Scientist: The target is penicillin-binding protein activator LpoB from Thermodesulfobacteriales.

Target sequence: MMESYLREGVDTTYIKKVAVLKFENNSQDNYAAERLRNITMTEILSLGLFDVVDKAMVDVVLEEQMVGEKVSLDKSTLRRIAKKLGVQALVVGAVDAYEENRDGSYTYPVVALTLRLIDGASGEVIWQASGTASGYSTSGRLFGLRPKDFTQVSFDLVERLLKTLK

Starting minibinder: MKYKELTKEQKKELKLAARLALLEFVENPPDYPIPDGVFTKKGAVEFVLKNVQSYPPMKVELTKDEVVEALKDGN

Predicted starting complex, target first:
Amino acid sequence: MMESYLREGVDTTYIKKVAVLKFENNSQDNYAAERLRNITMTEILSLGLFDVVDKAMVDVVLEEQMVGEKVSLDKSTLRRIAKKLGVQALVVGAVDAYEENRDGSYTYPVVALTLRLIDGASGEVIWQASGTASGYSTSGRLFGLRPKDFTQVSFDLVERLLKTLK
Amino acid sequence: MKYKELTKEQKKELKLAARLALLEFVENPPDYPIPDGVFTKKGAVEFVLKNVQSYPPMKVELTKDEVVEALKDGN
Repeated sequence: MMESYLREGVDTTYIKKVAVLKFENNSQDNYAAERLRNITMTEILSLGLFDVVDKAMVDVVLEEQMVGEKVSLDKSTLRRIAKKLGVQALVVGAVDAYEENRDGSYTYPVVALTLRLIDGASGEVIWQASGTASGYSTSGRLFGLRPKDFTQVSFDLVERLLKTLK
Repeated sequence: MKYKELTKEQKKELKLAARLALLEFVENPPDYPIPDGVFTKKGAVEFVLKNVQSYPPMKVELTKDEVVEALKDGN
């Protein structure tokens, strides 16, 4: 299940470089947000969408702006971060699920993620995509094959979300 | 071995290998400096080209265009 929108009249070709900020973690897995952040950076590069600032540099700027564990930021702070990093846009996300579900004796991972692209000059959200993916397959369940693991599910989900960006 | 000789399943394996290599690079960049602290789209393709061609059990000859195709195609 996936929903996305791109703000009407927005052309993302002005975006050369992005920074991927720390993600909100609404799951019970303490590492899920950083895992999905890294996979998002990887897939932005893999799909040839934008150049990406090194995570260590982003985190230094986030610490300077007193952005502790909270990743929900106001527009003025977002504009300041984008300016300091020299990026045209910011990527933020929220991990809404990172867990195993069960169908009888068959267990499989479930990953849910929302990504947002934020214009660096205005602090306005210009694209958002949200989706859920799982490692479940009917043939895997019926024939005792292993489900996709968390990493494969996460890569495929992020790829699907990012491909809605135009 | 050449990219066009790969089966559909081998292309899926190549895509996964390329994704994992880039993820490792993003998570733990090597000690040499990344210019200006930026991972470029072009640098990512070149990294995959350099570091994935030798993945077991066989070497796969790739062009830059084939790396782009492998990362965008298949599931």

Colleague: All structures and binding outcomes here are computed rather than measured.

Scientist: The first step mutates the binder's Val26 to Gln and Gly37 to Ile. Val26 packs against the target's Asn38 and Met41, and Gly37 hydrogen-bonds to its Asp54, backbone to backbone. Is the predicted hold as good as before?

Colleague: No, far weaker, with no reliable placement. Glutamine may be too polar there, or isoleucine may strain the glycine's loop.

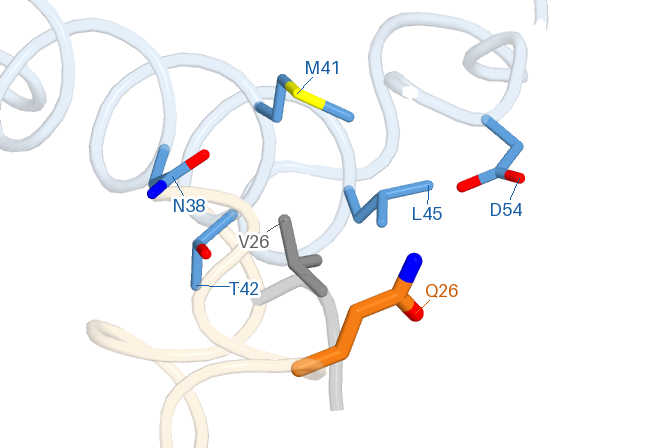
Val26 to Gln on the starting pose near target Asn38 and Met41, with the old side chain gray, the new orange and target residues blue. In every panel, a dashed line is a polar contact in that particular model; only those that persist from model to model count as bonds in the text.

Scientist: Next, Arg19 to Leu and Phe39 to Val. Arg19 forms salt bridges with target Glu43, Asp156 and Glu159 and touches Phe155. Phe39 contacts target Met41, Leu45 and Asp54 and pairs backbones with Val52. Does predicted binding improve or worsen?

Colleague: It worsens greatly, and the pose is uncertain. Leucine cannot balance that acidic cluster, a plausible cause, though both mutations could contribute.

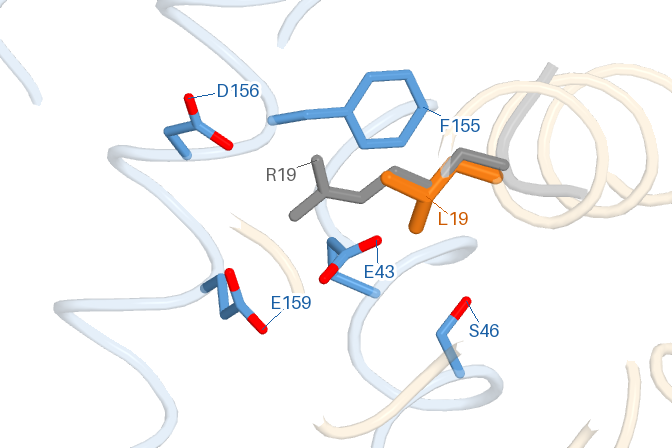
Arg19 to Leu on the starting pose, near target Glu43, Asp156 and Glu159.

Scientist: What happens with Phe39 to Leu and Ala44 to Val? Both originals touch target Leu45.

Colleague: Predicted binding weakens. Both replacements still touch it, but Leu39 loses target Met41 and Asp54, and binder Glu27 loses its salt bridge to target Arg35. The bulkier valine may shift the packing.

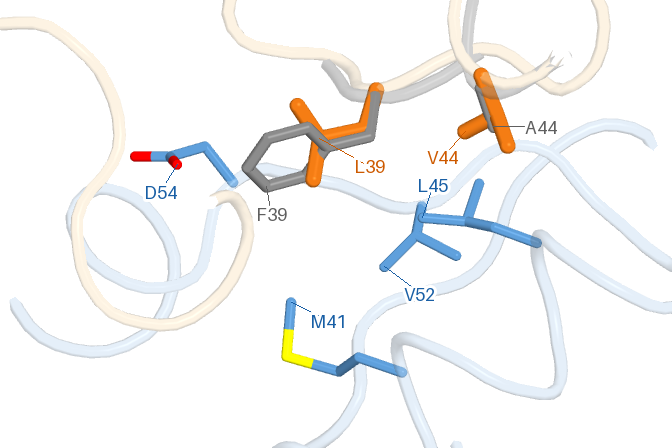
Phe39 to Leu and Ala44 to Val, near target Met41 and Leu45.

Scientist: Do Leu16 to Phe and Leu22 to Ala weaken or strengthen the grip? Leu16 rests on target Gln152; Leu22 only grazes its Thr42 and Ser46.

Colleague: They strengthen it in the prediction, making this the incumbent, the design we build on. Phe16 spans target Thr151 and Gln152, Ala22 stays marginal, and binder Val26 gains target Thr42. The broader ring may cover more surface, or alanine may let the first helix settle closer.

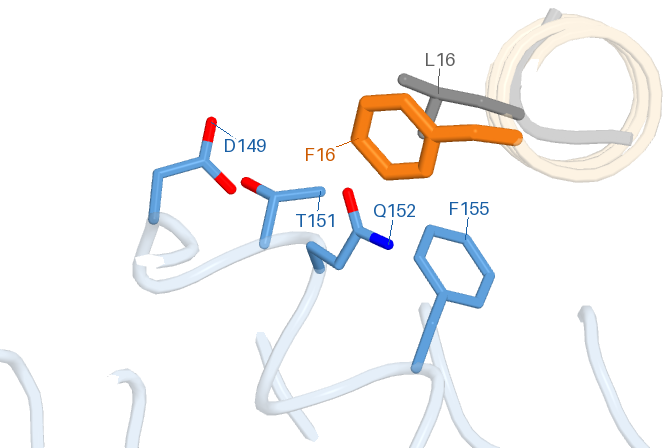
Leu16 to Phe, near target Thr151 and Gln152.

Scientist: Now Lys15 to Leu and Leu71 to Phe. Lys15 forms a salt bridge with target Glu159, and Leu71 sits against its Ser46. Does this hold as well?

Colleague: No, less well in the model. Phe71 keeps that contact, but Leu15 has no lasting partner, and binder Lys72 leaves target Leu47. I suspect the missing charge.

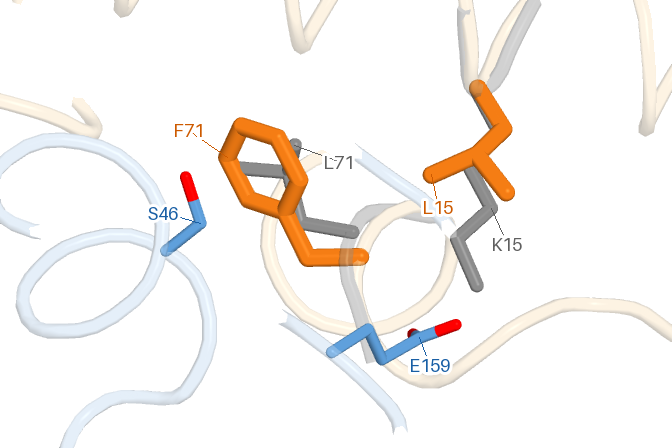
Lys15 to Leu and Leu71 to Phe, with target Glu159 and Ser46.

Scientist: Do Phe39 to Trp and Leu71 to Ile, over target Met41 and Ser46 respectively, improve or worsen things?

Colleague: Predicted binding is much worse. Trp39 gains a hydrogen bond to target Asp54 but loses Met41, while Ile71 keeps Ser46. Binder Glu27 also loses its hydrogen bond to target Asn38. Tryptophan may be too bulky, though isoleucine could share the blame.

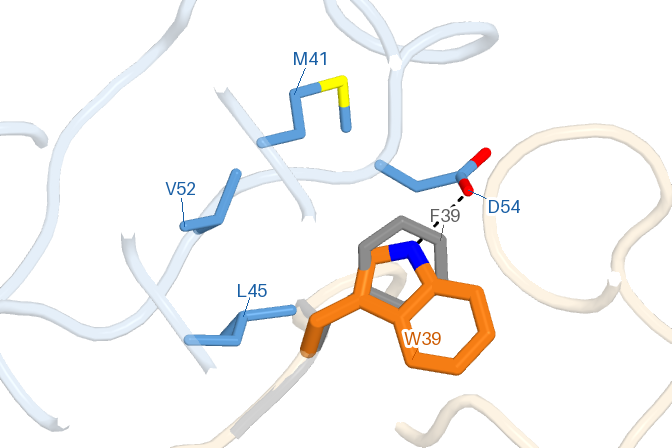
Phe39 to Trp, near target Met41, Leu45 and Asp54.

Scientist: What about Val26 to Ser and Lys41 to Met? Val26 contacts target Asn38, Met41 and Thr42. Lys41 lies along target Gly48 and Phe50, its backbone bonding to Asp51.

Colleague: Predicted binding falls sharply, leaving no dependable pose. Both polar replacements for Val26 accompany large losses, suggesting a need for hydrophobic packing, but neither comes alone.

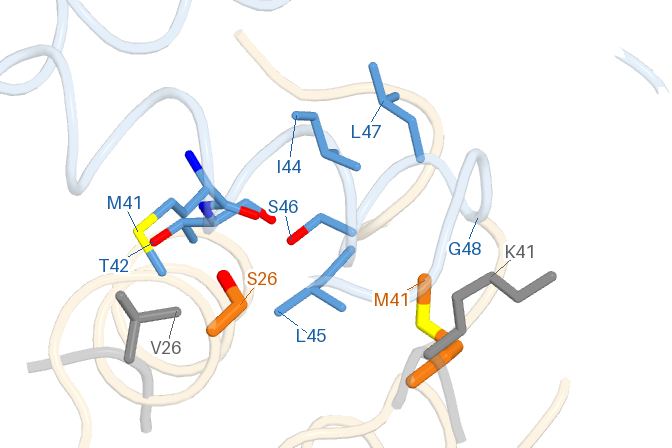
Val26 to Ser and Lys41 to Met on the incumbent's pose, near target Met41, Thr42 and Gly48.

Scientist: How do Phe25 to Tyr and Leu71 to Pro affect the grip? The originals meet target Leu45 and Ser46, respectively.

Colleague: The modelled grip is far weaker. The binder shifts, and neither new residue keeps a stable contact. Proline probably disrupts the third helix, and tyrosine's hydroxyl may suit a hydrophobic spot poorly.

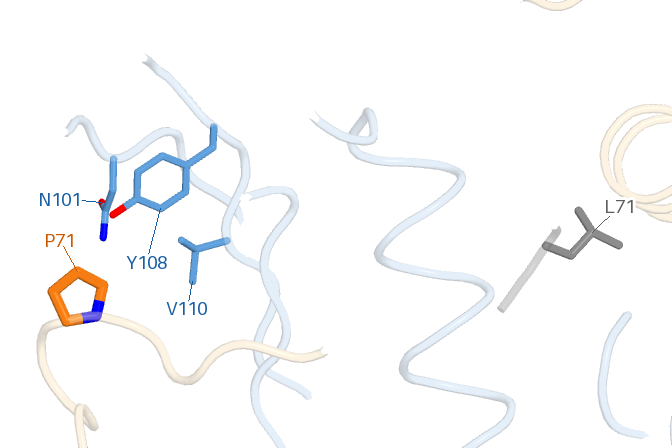
Leu71 to Pro, with the incumbent laid onto the variant's pose, near target Asn101, Tyr108 and Val110.

Scientist: Take Glu27 to Gln with Leu71 to Ile. Glu27 hydrogen-bonds to target Asn38, and Leu71 touches its Ser46. Is the hold maintained?

Colleague: No, it is predicted to weaken. Both still touch their partners, but the hydrogen bond disappears, as does binder Arg19's bridge to target Glu43. Glutamine may be a poorer acceptor, or isoleucine's branching may disturb the helix.

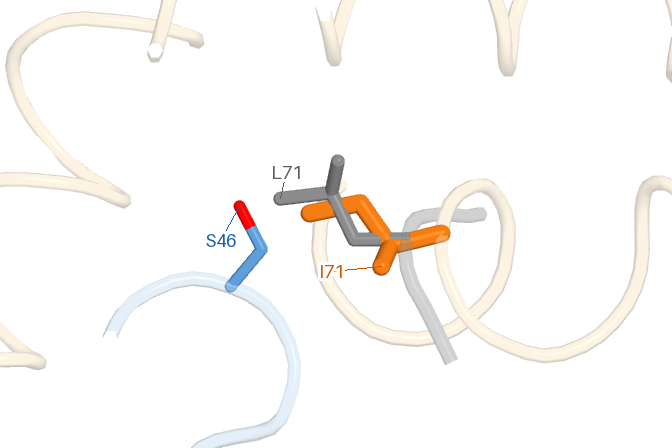
Leu71 to Ile, beside target Ser46.

Scientist: Are Arg19 to Glu and Lys41 to Asp better or worse? Arg19 faces the target's acidic cluster, and Lys41 its Gly48 loop.

Colleague: Far worse for predicted binding, with no credible placement. Both reverse a charge, and Glu19 would probably repel the acids that arginine attracts.

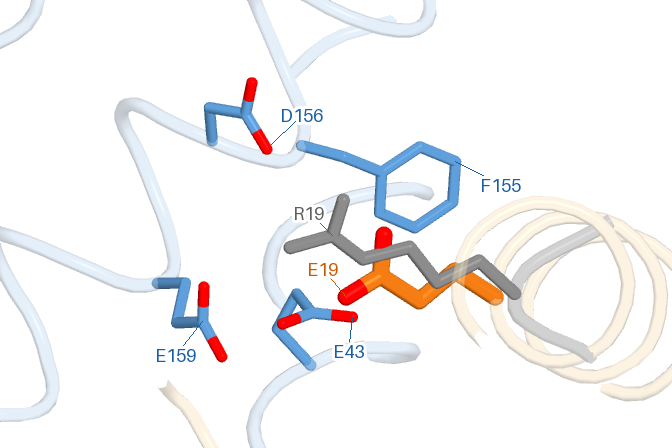
Arg19 to Glu on the incumbent's pose, near target Glu43, Asp156 and Glu159.

Scientist: What happens with Arg19 to Tyr and Leu20 to Thr? Beside the salt-bridging arginine, Leu20 just brushes target Thr151.

Colleague: Predicted binding drops steeply, and the pose is unresolved. A ring might pack against target Phe155 but supplies no positive charge. Threonine may also destabilize the helix.

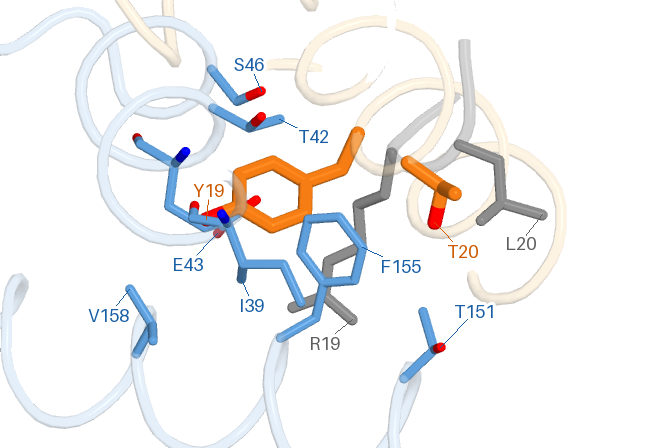
Arg19 to Tyr and Leu20 to Thr on the incumbent's pose, near target Glu43, Thr151 and Phe155.

Scientist: Do Thr40 to Asn and Lys72 to Ile tighten or loosen the grip? Thr40 rests against target Asp51, and Lys72 against its Leu47.

Colleague: They loosen it, by prediction. Both replacements only skim the target, and binder Lys41 loses target Phe50 and its backbone bond to Asp51. Threonine may help position that stretch of backbone.

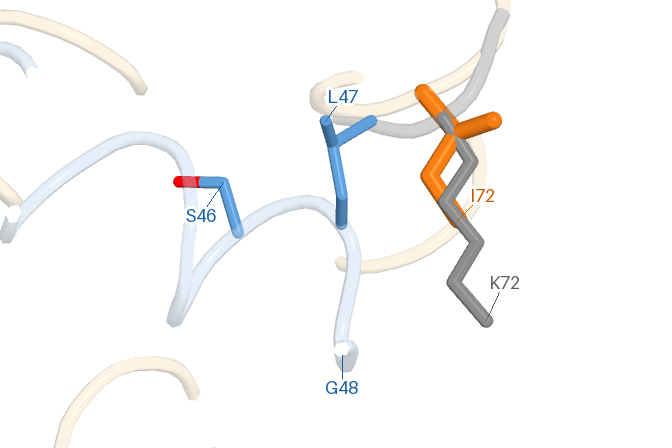
Lys72 to Ile, near target Ser46 and Leu47.

Scientist: With Arg19 to Asn and Thr40 to Asp, changing the partners of the target's acidic cluster and Asp51, does it hold as well?

Colleague: No, the predicted hold is far poorer, without a trustworthy pose. Asparagine lacks arginine's reach and charge, and Asp40 may repel target Asp51. Every Arg19 replacement accompanies a large loss, though always alongside another mutation.

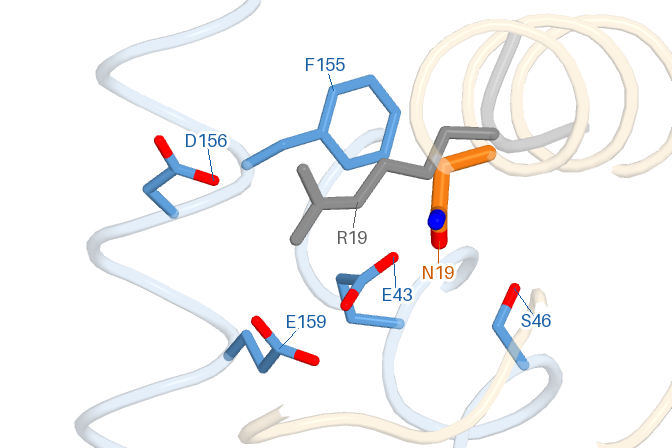
Arg19 to Asn on the incumbent's pose, near target Glu43, Asp156 and Glu159.

Scientist: Do Asp36 to Glu and Asp73 to Arg help or hurt? Asp36 grazes target Met57, and Asp73 its Glu159 and Lys163.

Colleague: Neither; the prediction looks neutral, so the incumbent stays. Binder Lys72 gains a backbone hydrogen bond to target Lys163, but both new residues remain peripheral, which may explain the tolerance.

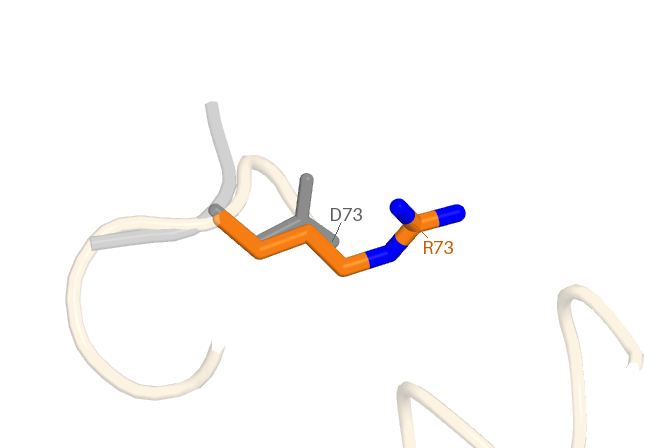
Asp73 to Arg, with no target residue close enough to draw.

Scientist: And Phe39 to Val with Gly74 to Tyr? Phe39 covers target Met41 and Leu45; Gly74 hardly reaches its Lys163.

Colleague: Predicted binding is roughly unchanged, and neither is kept. Val39 retains the backbone bond to target Val52 and packs on Val52 and Asp54, while Tyr74 finds no regular partner. The ring seems dispensable, which points to Arg19 in the earlier pairing with Val39.

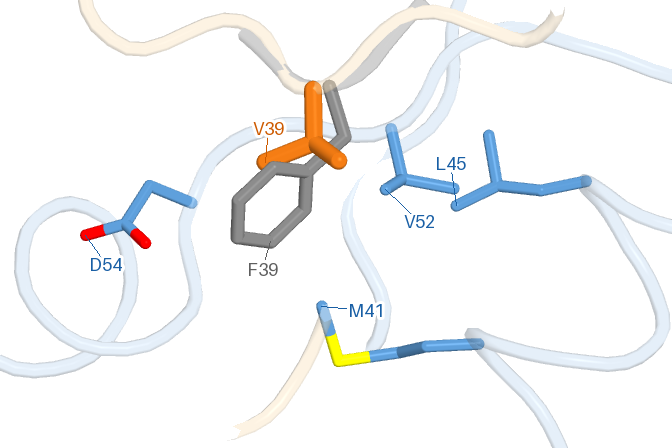
Phe39 to Val, near target Val52 and Asp54.

Scientist: Do Glu66 to Asp and Asp73 to Ala weaken or strengthen the grip? Glu66 has no lasting target contact, and Asp73 sits at the fringe by target Glu159 and Lys163.

Colleague: They strengthen the predicted grip, giving a new incumbent. Neither gains contacts itself, but binder Asn75 now hydrogen-bonds to target Asp156, and Lys72's backbone to target Lys163. Removing an acid may let the tail approach, but Arg73 also removes it without a gain, so the cause is unclear.

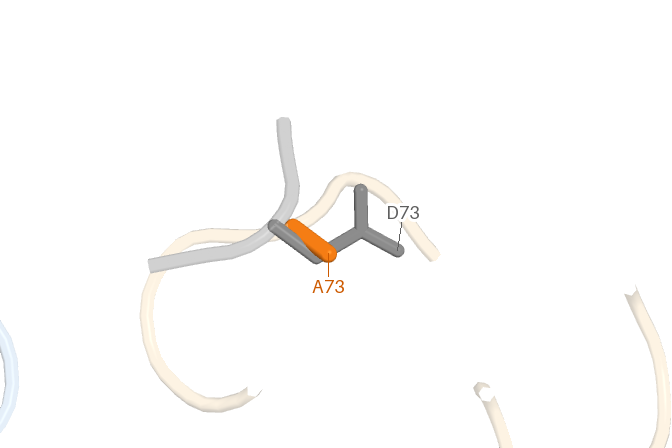
Asp73 to Ala, with no target residue near enough to show.

Scientist: With Phe39 to Leu and Leu71 to Phe, over target Met41 and Ser46 respectively, is the hold as good?

Colleague: Yes, about as good in the model, so the incumbent remains. Leu39 keeps the backbone bond to target Val52, and Phe71 still touches target Ser46. This tolerance suggests Ala44 to Val and Lys15 to Leu drive the earlier losses, although the background differs.

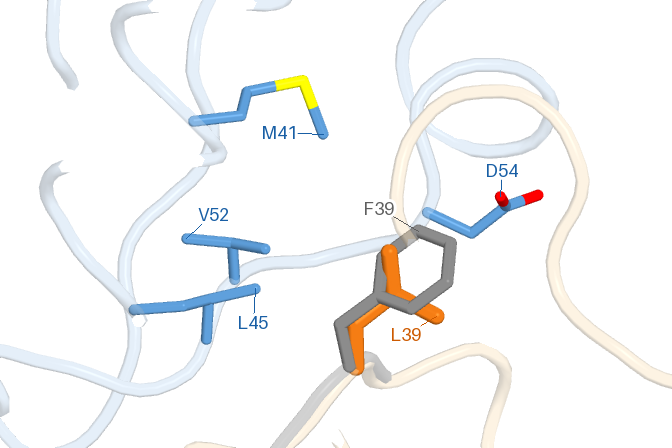
Phe39 to Leu, near target Val52 and Asp54.

Scientist: Which design comes out best?

Colleague: The one carrying Leu16 to Phe, Leu22 to Ala, Glu66 to Asp and Asp73 to Ala. It is predicted to bind better than the start, with a confidently modelled interface.

Final sequence: MKYKELTKEQKKELKFAARLAALEFVENPPDYPIPDGVFTKKGAVEFVLKNVQSYPPMKVELTKDDVVEALKAGN

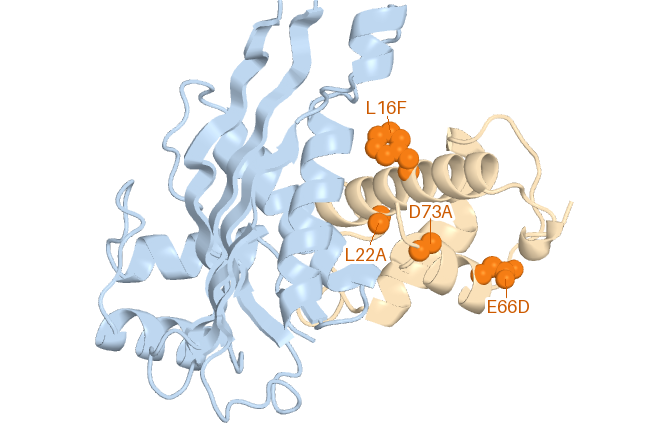
The final complex, with the target pale blue, the binder pale orange and mutated side chains as orange spheres.

Scientist: So what does this target want?

Colleague: The predictions favor long, positive side chains facing its Glu43, Asp156 and Glu159: binder Arg19 above all, supported by Lys15. They favor hydrophobic packing from binder Phe16, Leu23 and Val26 along the target's helices, with Glu27 accepting a hydrogen bond from target Asn38.

The binder's backbone at Gly37, Phe39 and Lys41 should pair with target Asp54, Val52 and Asp51, with Thr40 retained and a small residue at 44. Binder position 39 accepts Phe, Leu or Val, and 71 accepts Leu or Phe, while Lys72 and Asn75 help attach the tail.

The predictions argue against neutral or acidic residues at 19, polar ones at 26, tryptophan at 39, and proline or isoleucine at 71. Since the mutations come in pairs, each single-position preference remains an inference.